# Reading an antibody interface with a DUF86 protein

The target is a bacterial DUF86 domain-containing protein. Its site is largely helical, with acidic side chains surrounding a few exposed aromatic rings.

Target sequence: MSEKDKEYLLDILESIHKIKNYIKDIPDCDTFYSQEIIFDAVLMNFVVIGESVVKLSARITGKYKEIEWSKIKGLRNIIAHDYFGIDAEEIWQIIKNNLPIFENQIKPLLEK

Starting antibody Fv: VH: QVQLQESGPGLVKPSETLSLTCTVSGFSLTRGHSHWVRQAPGKGLEWLGVINHRGLTAYNTPFTSRLTISVDTSKNQFSLKLSSVTAADTAVYYCARDAKNVIEHWGQGTLVTVSS VL: EIVLTQSPDFQSVTPKEKVTITCRASQSVNTKLHWYQQKPDQSPKLLIKHASKLESGIPSRFSGSGSGTDFTLTINSLEAEDAATYYCQQSKASQLTFGQGTKLEIK

Computed backbone of the complex, before any changes:
């Protein structure tokens, strides 16, 4: 694994941890949507995650095909190019259901 | 209670600019997005565009060269300008507000007639 | 652009009948499809959001179903006040689009 790939994986984990910290006291999607600064900060960190995934070498993404790399890139593209298409309920479900799985998939890559 | 009220001239001459303002009460513009929708007499609903409280816009593609939507959060207002109008732009114009991408609140509508 | 095609364009109906209106999207909108009612000389009124969720204050005779590209609005036992034009609308893309409308009249 290249030093650049390691840096991108660390950037991904840092952004995941920021998202988790931003929403830690938020009980539901309606509250999440109503807190504009937190909502925007979460979106920005998903953009950082997606950009870091784009920069990962094909060796890494090809080796760990169980990780849904294309869905992560797709989310970044919606946030960057289709702002009014962003669905707050979908973002909330990604945070609650998908983000923990992705974190657990990324952490072992850095331990190898 | 959310209320929306369209205001502006009801008659506009061909080639001039149609200008409307929507005043929102009972709700801050910082939550949800603001839309303009029109309906020509006897026809269906046509979405024109959307703006957020920071002024980011998206327009229906046929209107991108003629349409400007703007917002003034200090007045809780958003506005429509449609340039170079023709008789085809005669319609009832609605302002509307969404919550989480579902348009839930509509103004009463205002008829704008384009005629000499 | 996501084109929404409703069927039928027009239907003359008898009170107490079940009425079905369809909306077909040119590409998947998942469940981001909403239904509006518009009575003559009135603003549109939200009936159903997210394909199947009844808006607060709307009579239970209205229901919606579908996902992806094929959606249905059902009026179970039509009442005279249901004479209106019905529109589907998608919010999957930032380019919002409406169906062409379905006009219901009472016989």
């Amino acid at each position: 694994m290249s030093e650049k790939d390691k840096e991108y994986l660390l950037d991904i984990l840092e952004s995941i941890h920021k998202i988790k910290n931003y929403i830690k006291d938020i009980p539901d999607c309606d509250t999440f949507y109503s807190q504009e600064i937190i909502f925007d900060a979460v979106l920005m960190n998903f953009v950082v995650i997606g950009e870091s995934v784009v920069k990962l070498s094909a060796r890494i993404t090809g080796k760990y095909k169980e990780i849904e790399w294309s869905k992560i890139k797709g989310l970044r593209n919606i946030i960057a190019h289709d702002y009014f298409g962003i669905d707050a309920e979908e973002i909330w479900q990604i945070i609650k259901n998908n983000l923990p799985i992705f974190e657990n998939q990324i952490k072992p890559l850095l331990e190898k | 209670q959310v209320q929306l009220q369209e205001s502006g001239p009801g008659l506009v001459k061909p080639s001039e600019t149609l200008s409307l303002t929507c005043t929102v009460s009972g709700f801050s513009l910082t939550r949800g997005h603001s839309h303009w929708v029109r309906q020509a007499p006897g026809k269906g609903l046509e979405w024109l565009g959307v703006i957020n409280h920071r002024g980011l816009t998206a327009y229906n593609t046929p209107f991108t060269s003629r349409l400007t939507i703007s917002v003034d959060t200090s007045k809780n207002q958003f506005s429509l300008k449609l340039s170079s109008v023709t008789a085809a732009d005669t319609a009832v114009y609605y302002c509307a507000r969404d919550a989480k991408n579902v348009i839930e609140h509509w103004g009463q509508g205002t008829l704008v007639t384009v005629s000499s | 652009e996501i084109v929404l095609t409703q069927s039928p364009d027009f239907q003359s109906v008898t009170p107490k009948e079940k009425v079905t209106i369809t909306c077909r999207a040119s590409q998947s909108v998942n469940t981001k499809l909403h239904w509006y009612q518009q009575k003559p000389d009135q603003s549109p009124k939200l009936l159903i959001k997210h394909a199947s969720k009844l808006e607060s204050g709307i009579p239970s005779r209205f229901s919606g179903s579908g996902s992806g590209t094929d959606f249905t609005l059902t009026i179970n036992s039509l009442e005279a006040e249901d004479a209106a034009t019905y529109y589907c609308q998608q919010s999957k893309a930032s380019q919002l689009t409406f169906g062409q409308g379905t006009k219901l009249e009472i016989k």

The prefixes H: and L: mark the binder's heavy and light chains, each numbered sequentially, and residues without a prefix belong to the target. All structures here are predicted, and each verdict on binding is computed from them rather than measured.

At the start, CDR-H2 lies against target Tyr83 and Phe84 and reaches Glu36 and Asp40. CDR-H3 meets Asp30, Tyr33 and Ile86, while CDR-L1 pairs with Asp87 and Glu90. Each mutant is compared with the baseline, the best design so far.

## 1. What does L:K92R do in CDR-L3?

This replacement is predicted to be neutral, so the baseline stays. L:Lys92 has no consistent contact with the target, and arginine only grazes Gly85. Exchanging one long, positive side chain for another at the rim adds little.

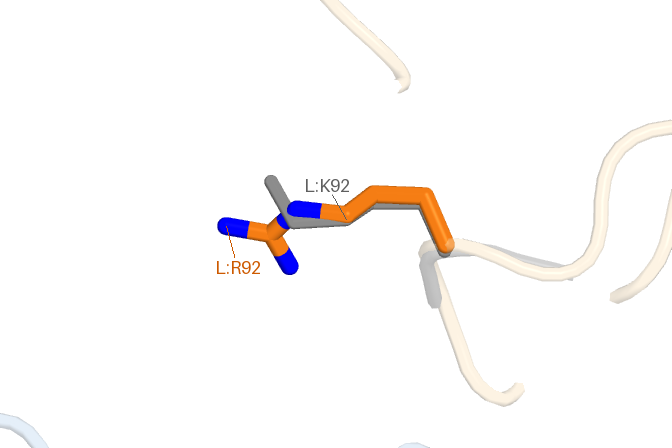
L:K92R, with the old side chain gray and the new one orange; target residues, blue in the close-ups, are too distant to appear here. Here and below, any dashes link polar atoms that lie close in one sampled model; some don't hold up in repeat predictions, and the text doesn't count them.

## 2. How does L:L96K fare in CDR-L3?

It is predicted to be beneficial and is carried forward. Leucine makes no lasting target contact, whereas lysine donates a hydrogen bond to the backbone of Phe84. Nearby, L:Ser94 gains hydrogen bonds to the Phe84 and Gly85 backbone. A long side chain ending in a donor seems to suit this position, since it can reach a carbonyl that leucine cannot bond with.

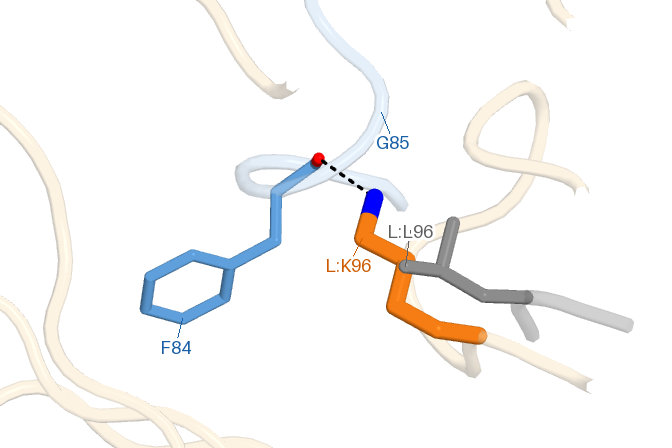
L:L96K beside target Phe84 and Gly85.

## 3. What follows from H:T30I in CDR-H1?

The predicted effect is neutral, and threonine is retained. Isoleucine rests against Glu36, which threonine only brushes. A hydrocarbon has little to offer a carboxylate, which may be why the closer contact brings no gain.

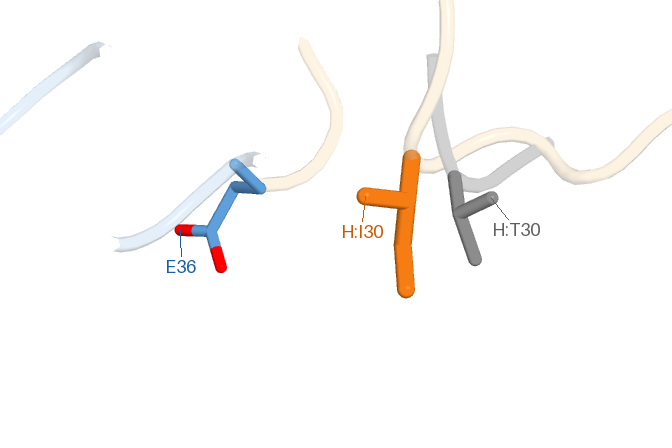
H:T30I beside target Glu36.

## 4. What happens when H:G32E, H:K100Q and L:A93R are combined?

Together they are predicted to be neutral, and none is kept. In CDR-H3, H:Gln100 turns the salt bridge with Asp30 into a hydrogen bond and still lies against Tyr33. H:Glu32 in CDR-H1 loses glycine's faint touch on Tyr33, while L:Arg93 in CDR-L3 remains as peripheral as alanine.

Meanwhile H:Arg31 leaves Ser34, gaining a salt bridge to Glu36 and a hydrogen bond from its own backbone to Tyr33. Gains and losses may cancel.

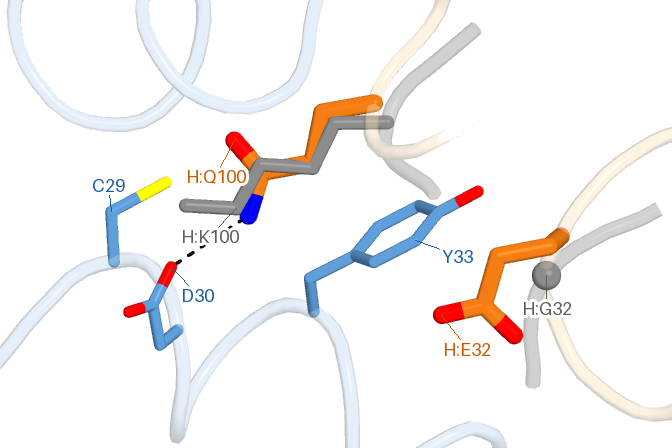
H:K100Q and H:G32E with target Cys29, Asp30 and Tyr33.

## 5. What is the effect of L:S94E in CDR-L3?

This mutant is predicted to be neutral and is set aside. Serine hydrogen-bonds to Asp82 and to the backbone of Phe84 and Gly85. Glutamate bonds to the backbone of Tyr83 and Phe84 and preserves the packing against Phe84, but also presses its negative charge against Asp82. Its backbone bonds may offset that repulsion.

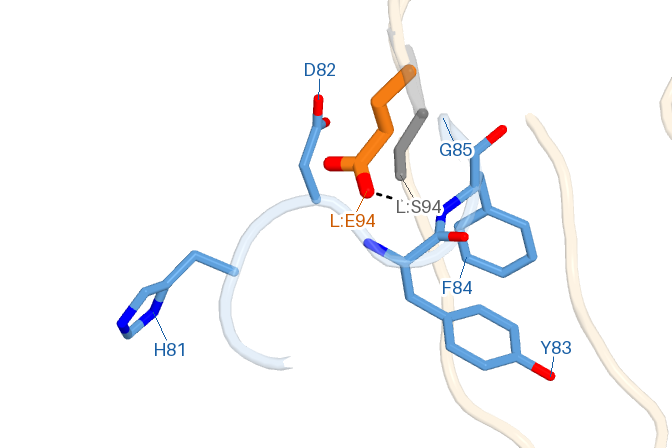
L:S94E with the target stretch from His81 to Gly85.

## 6. How does L:K92T compare with the baseline?

The prediction is neutral, and lysine stays. Both side chains merely skim Asp82 and Gly85. Taken with the arginine mutant, this suggests that neither length nor charge matters much at this CDR-L3 position.

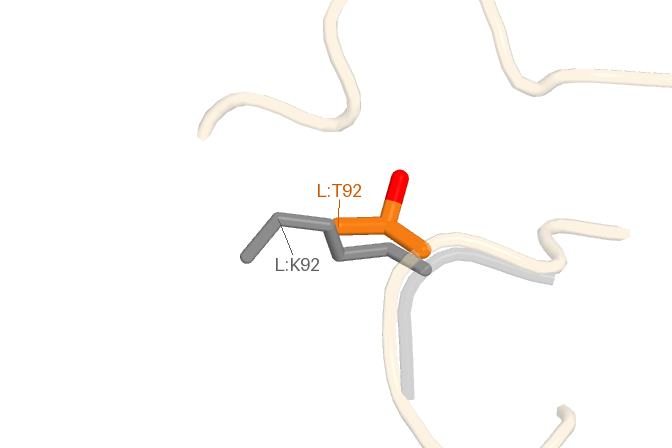
L:K92T, with no target residue near enough to draw.

## 7. What do H:V50M, H:K100M and H:N101V do together?

They are predicted to be strongly deleterious and are dropped. In the baseline, H:Val50 of CDR-H2 sits against Phe84. In CDR-H3, H:Lys100 forms a salt bridge with Asp30 and leans on Tyr33, while H:Asn101 hydrogen-bonds to the Phe84 and Ile86 backbone.

The mutant cannot be placed reliably on the target, so its contacts are unknown. Loss of the charge, loss of the amide and crowding near Phe84 are all plausible causes, but they cannot be separated.

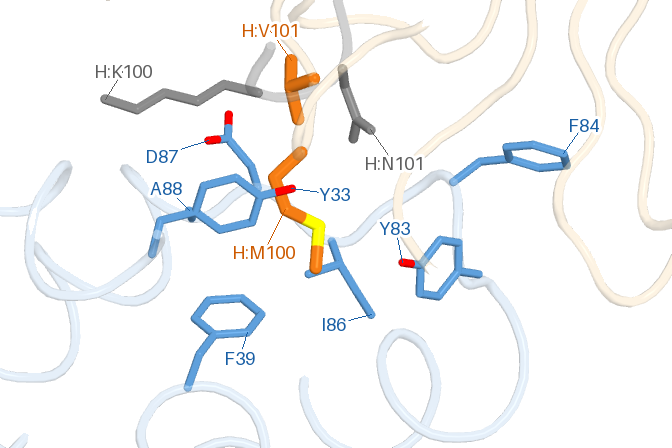
H:K100M and H:N101V with target residues including Tyr33, Phe84 and Ile86.

## 8. What does H:A99W do in CDR-H3?

Tryptophan is predicted to be beneficial and joins the baseline. Alanine has no stable partner, but the large indole lies against Tyr33 and Ser34, and the new residue hydrogen-bonds to Asp30. Packing also appears between H:His33 and Tyr83, and between H:Lys100 and Ala88. The ring probably covers surface that alanine leaves unused.

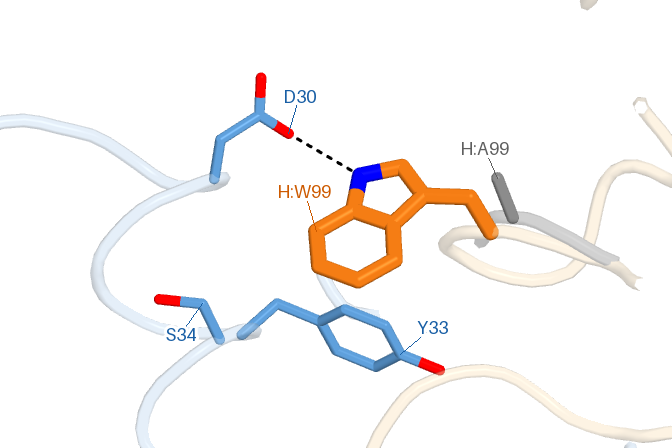
H:A99W with target Asp30, Tyr33 and Ser34.

## 9. How does H:L56I fare in CDR-H2?

The swap is predicted to be neutral, so leucine remains. Leucine touches both Tyr83 and Phe84, while isoleucine, which branches closer to the backbone, keeps only Phe84. The Tyr83 contact from this position appears dispensable.

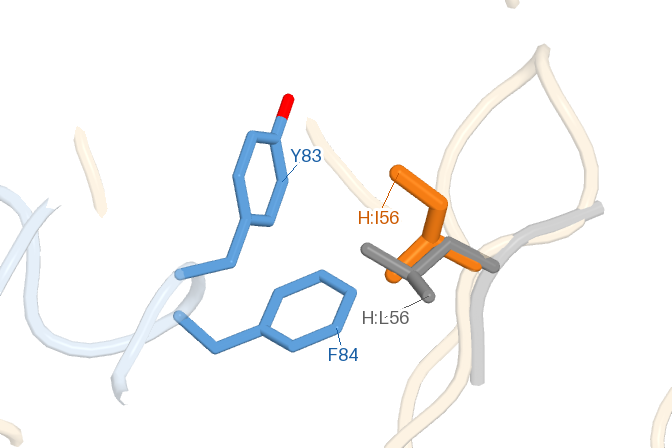
H:L56I beside target Tyr83 and Phe84.

## 10. What comes of combining H:K100R, L:K92V and L:K96M?

The combination is predicted to be neutral and is not adopted. H:Arg100 preserves lysine's salt bridges to Asp30 and Glu89 and its contact with Tyr33, while trading Ala88 for Cys29. L:Val92 stays at the margin.

L:Met96 cannot donate the hydrogen bond to the Phe84 backbone, and L:Ser94 loses its bonds to Asp82 and Phe84. The contacts do not explain why these losses carry no net cost.

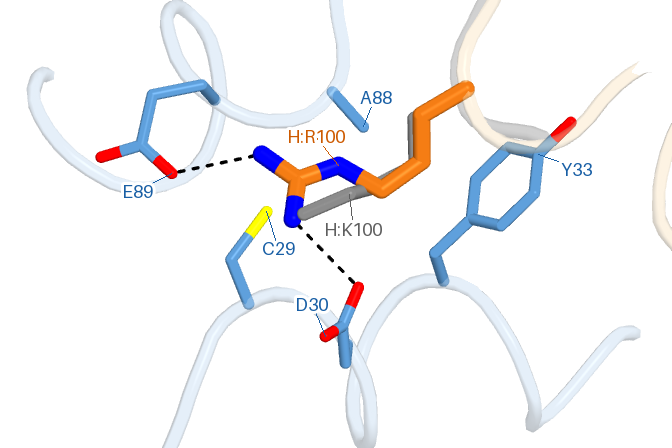
H:K100R with target Cys29, Asp30, Tyr33, Ala88 and Glu89.

## 11. How do H:A58Y, L:A93K and L:K96R perform as a set?

This mutant is predicted to be beneficial, and all three replacements enter the baseline. In CDR-H2, H:Tyr58 offers Phe84 an aromatic ring in place of a methyl group. L:Arg96 maintains the hydrogen bond to the Phe84 backbone, and L:Lys93 brings a positive charge near Asp82, though it hardly touches it.

H:Asn101 gains a backbone partner in Ile86 and loses Phe84, while H:Arg31 and H:His33 ease away from Ser34 and Tyr83, respectively. Fuller burial of Phe84 or better charge matching could explain the gain, but no replacement is tested alone.

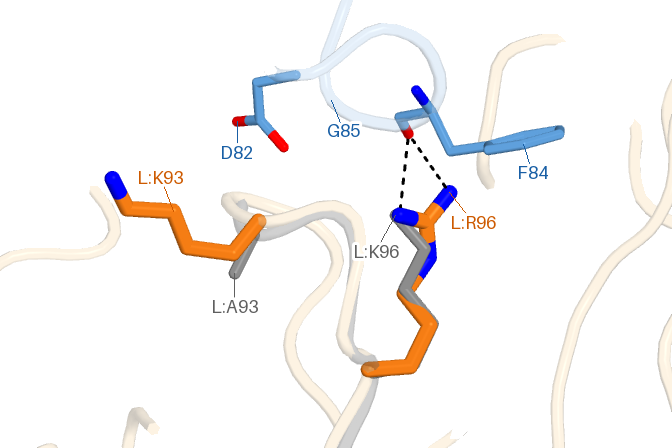
L:K96R and L:A93K with target Asp82, Phe84 and Gly85.

## 12. What results from H:R31Y, H:R54K and H:D98F?

A strongly deleterious effect is predicted, and the baseline stands. In CDR-H2, H:Arg54 bridges Glu36 and Asp40, whereas lysine holds only Asp40. H:Tyr31 settles against Ser34, H:Phe98 grazes Phe84 where aspartate grazes Tyr33, and H:Lys100 loses Ala88.

These modest shifts do not fully explain so large a drop. The lost salt bridge may contribute, or a bulky ring replacing H:Asp98 may disturb the base of CDR-H3.

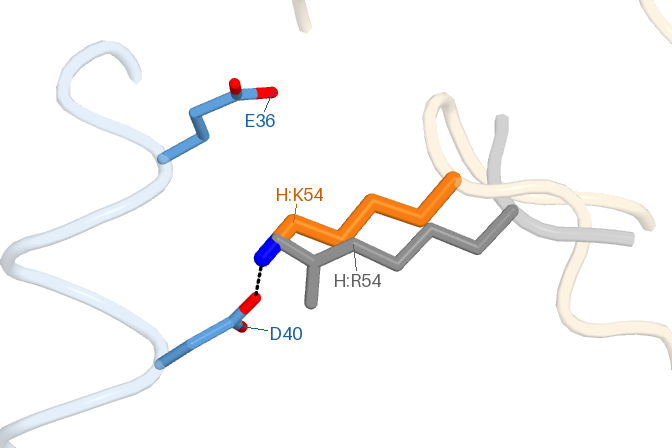
H:R54K with target Glu36 and Asp40.

## 13. Where do H:T30E, H:H33Y and H:W99V leave the design?

They are predicted to be deleterious, and none is carried forward. H:Val99 lacks tryptophan's contacts with Tyr33 and Ser34. In CDR-H1, H:Tyr33 keeps Phe84 and adds packing against Tyr83, which H:Asn52 loses. H:Glu30, like threonine, only brushes Glu36. Given the earlier benefit of tryptophan alone, its removal is a likely cause, although the other replacements may share responsibility.

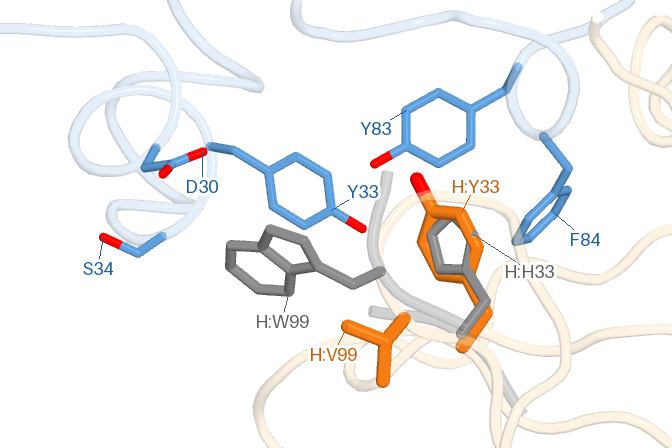
H:H33Y and H:W99V with target Asp30, Tyr33, Ser34, Tyr83 and Phe84.

## 14. What is the effect of H:R31V in CDR-H1?

Valine is predicted to be beneficial, and this mutant becomes the baseline. Arginine scarcely reaches Ser34, while valine nestles against both Tyr33 and Ser34. H:Trp99 gains packing against Asp30, and the H:Lys100 backbone gains a hydrogen bond to Tyr33, although that lysine leaves Ala88. A compact, nonpolar side chain may let the heavy-chain loops fit this helix more closely.

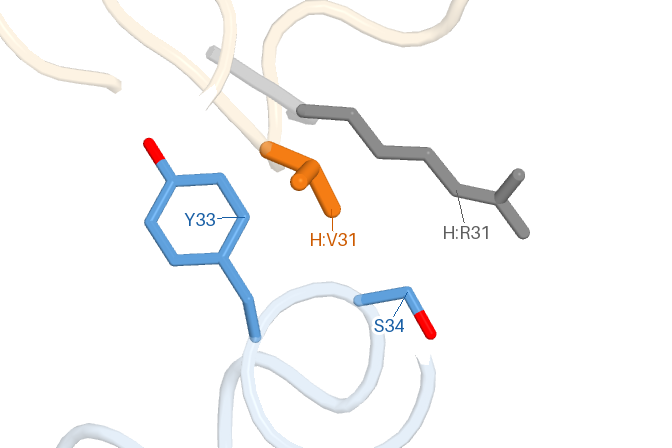
H:R31V beside target Tyr33 and Ser34.

## 15. What does H:R54N do in CDR-H2?

It is predicted to be neutral, so arginine stays. In this baseline H:Arg54 forms a salt bridge only with Asp40. Asparagine substitutes a hydrogen bond, and H:His53 gains one to the same aspartate. Hydrogen bonding apparently can stand in for the charge, which cautions against blaming mutant 12 on H:R54K alone.

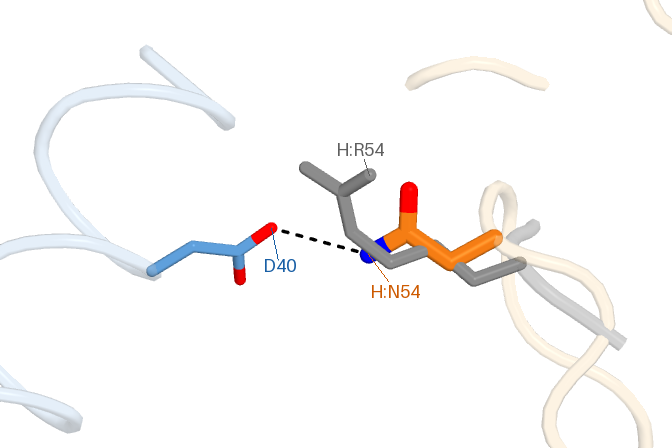
H:R54N beside target Asp40.

## What this target wants from a binder

The best design is mutant 14, which carries H:R31V, H:A58Y, H:A99W, L:A93K and L:L96R relative to the start. It is predicted to bind far better than the starting antibody, and its interface is modelled with confidence.

Final sequence: VH: QVQLQESGPGLVKPSETLSLTCTVSGFSLTVGHSHWVRQAPGKGLEWLGVINHRGLTYYNTPFTSRLTISVDTSKNQFSLKLSSVTAADTAVYYCARDWKNVIEHWGQGTLVTVSS VL: EIVLTQSPDFQSVTPKEKVTITCRASQSVNTKLHWYQQKPDQSPKLLIKHASKLESGIPSRFSGSGSGTDFTLTINSLEAEDAATYYCQQSKKSQRTFGQGTKLEIK

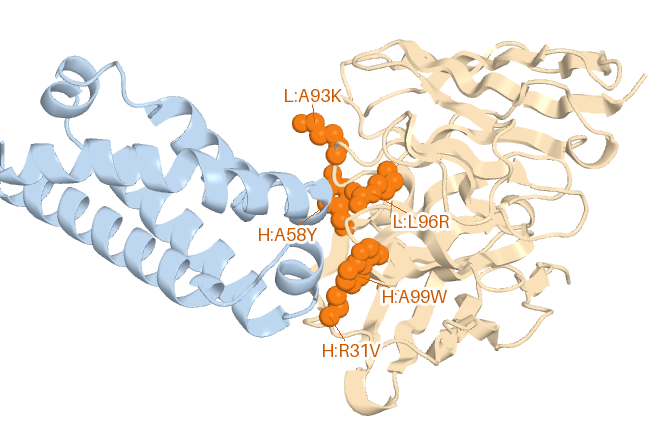
The whole final complex, with the target pale blue, the binder pale orange and side chains that differ from the start as orange spheres.

The predictions favor enclosing target Phe84 with aromatic and nonpolar side chains, here H:His33, H:Val50, H:Leu56 and H:Tyr58, while H:Asn52 hydrogen-bonds to Tyr83. They also favor hydrogen-bond partners for the backbone from Phe84 to Ile86: L:Ser94, H:Asn101 and a long donor, lysine or arginine, at L:96. Against target Tyr33 and Ser34, they prefer a large ring at H:99 and compact valine at H:31, each supported by a single replacement.

The surrounding acids are met by positive or polar groups. H:Lys100 pairs with Asp30 and Glu89, L:Lys32 with Asp87 and Glu90, H:Arg54 with Asp40, and H:His53 with Glu36. An amide appears tolerable at H:54 and, in combination, at H:100.

The replacements tried at L:92 and H:30 show no predicted benefit. The predictions argue against shrinking H:Trp99, making H:Lys100 and H:Asn101 nonpolar together, or changing H:Asp98 and H:Arg54 together, though each warning comes from a mutant that carries other replacements too.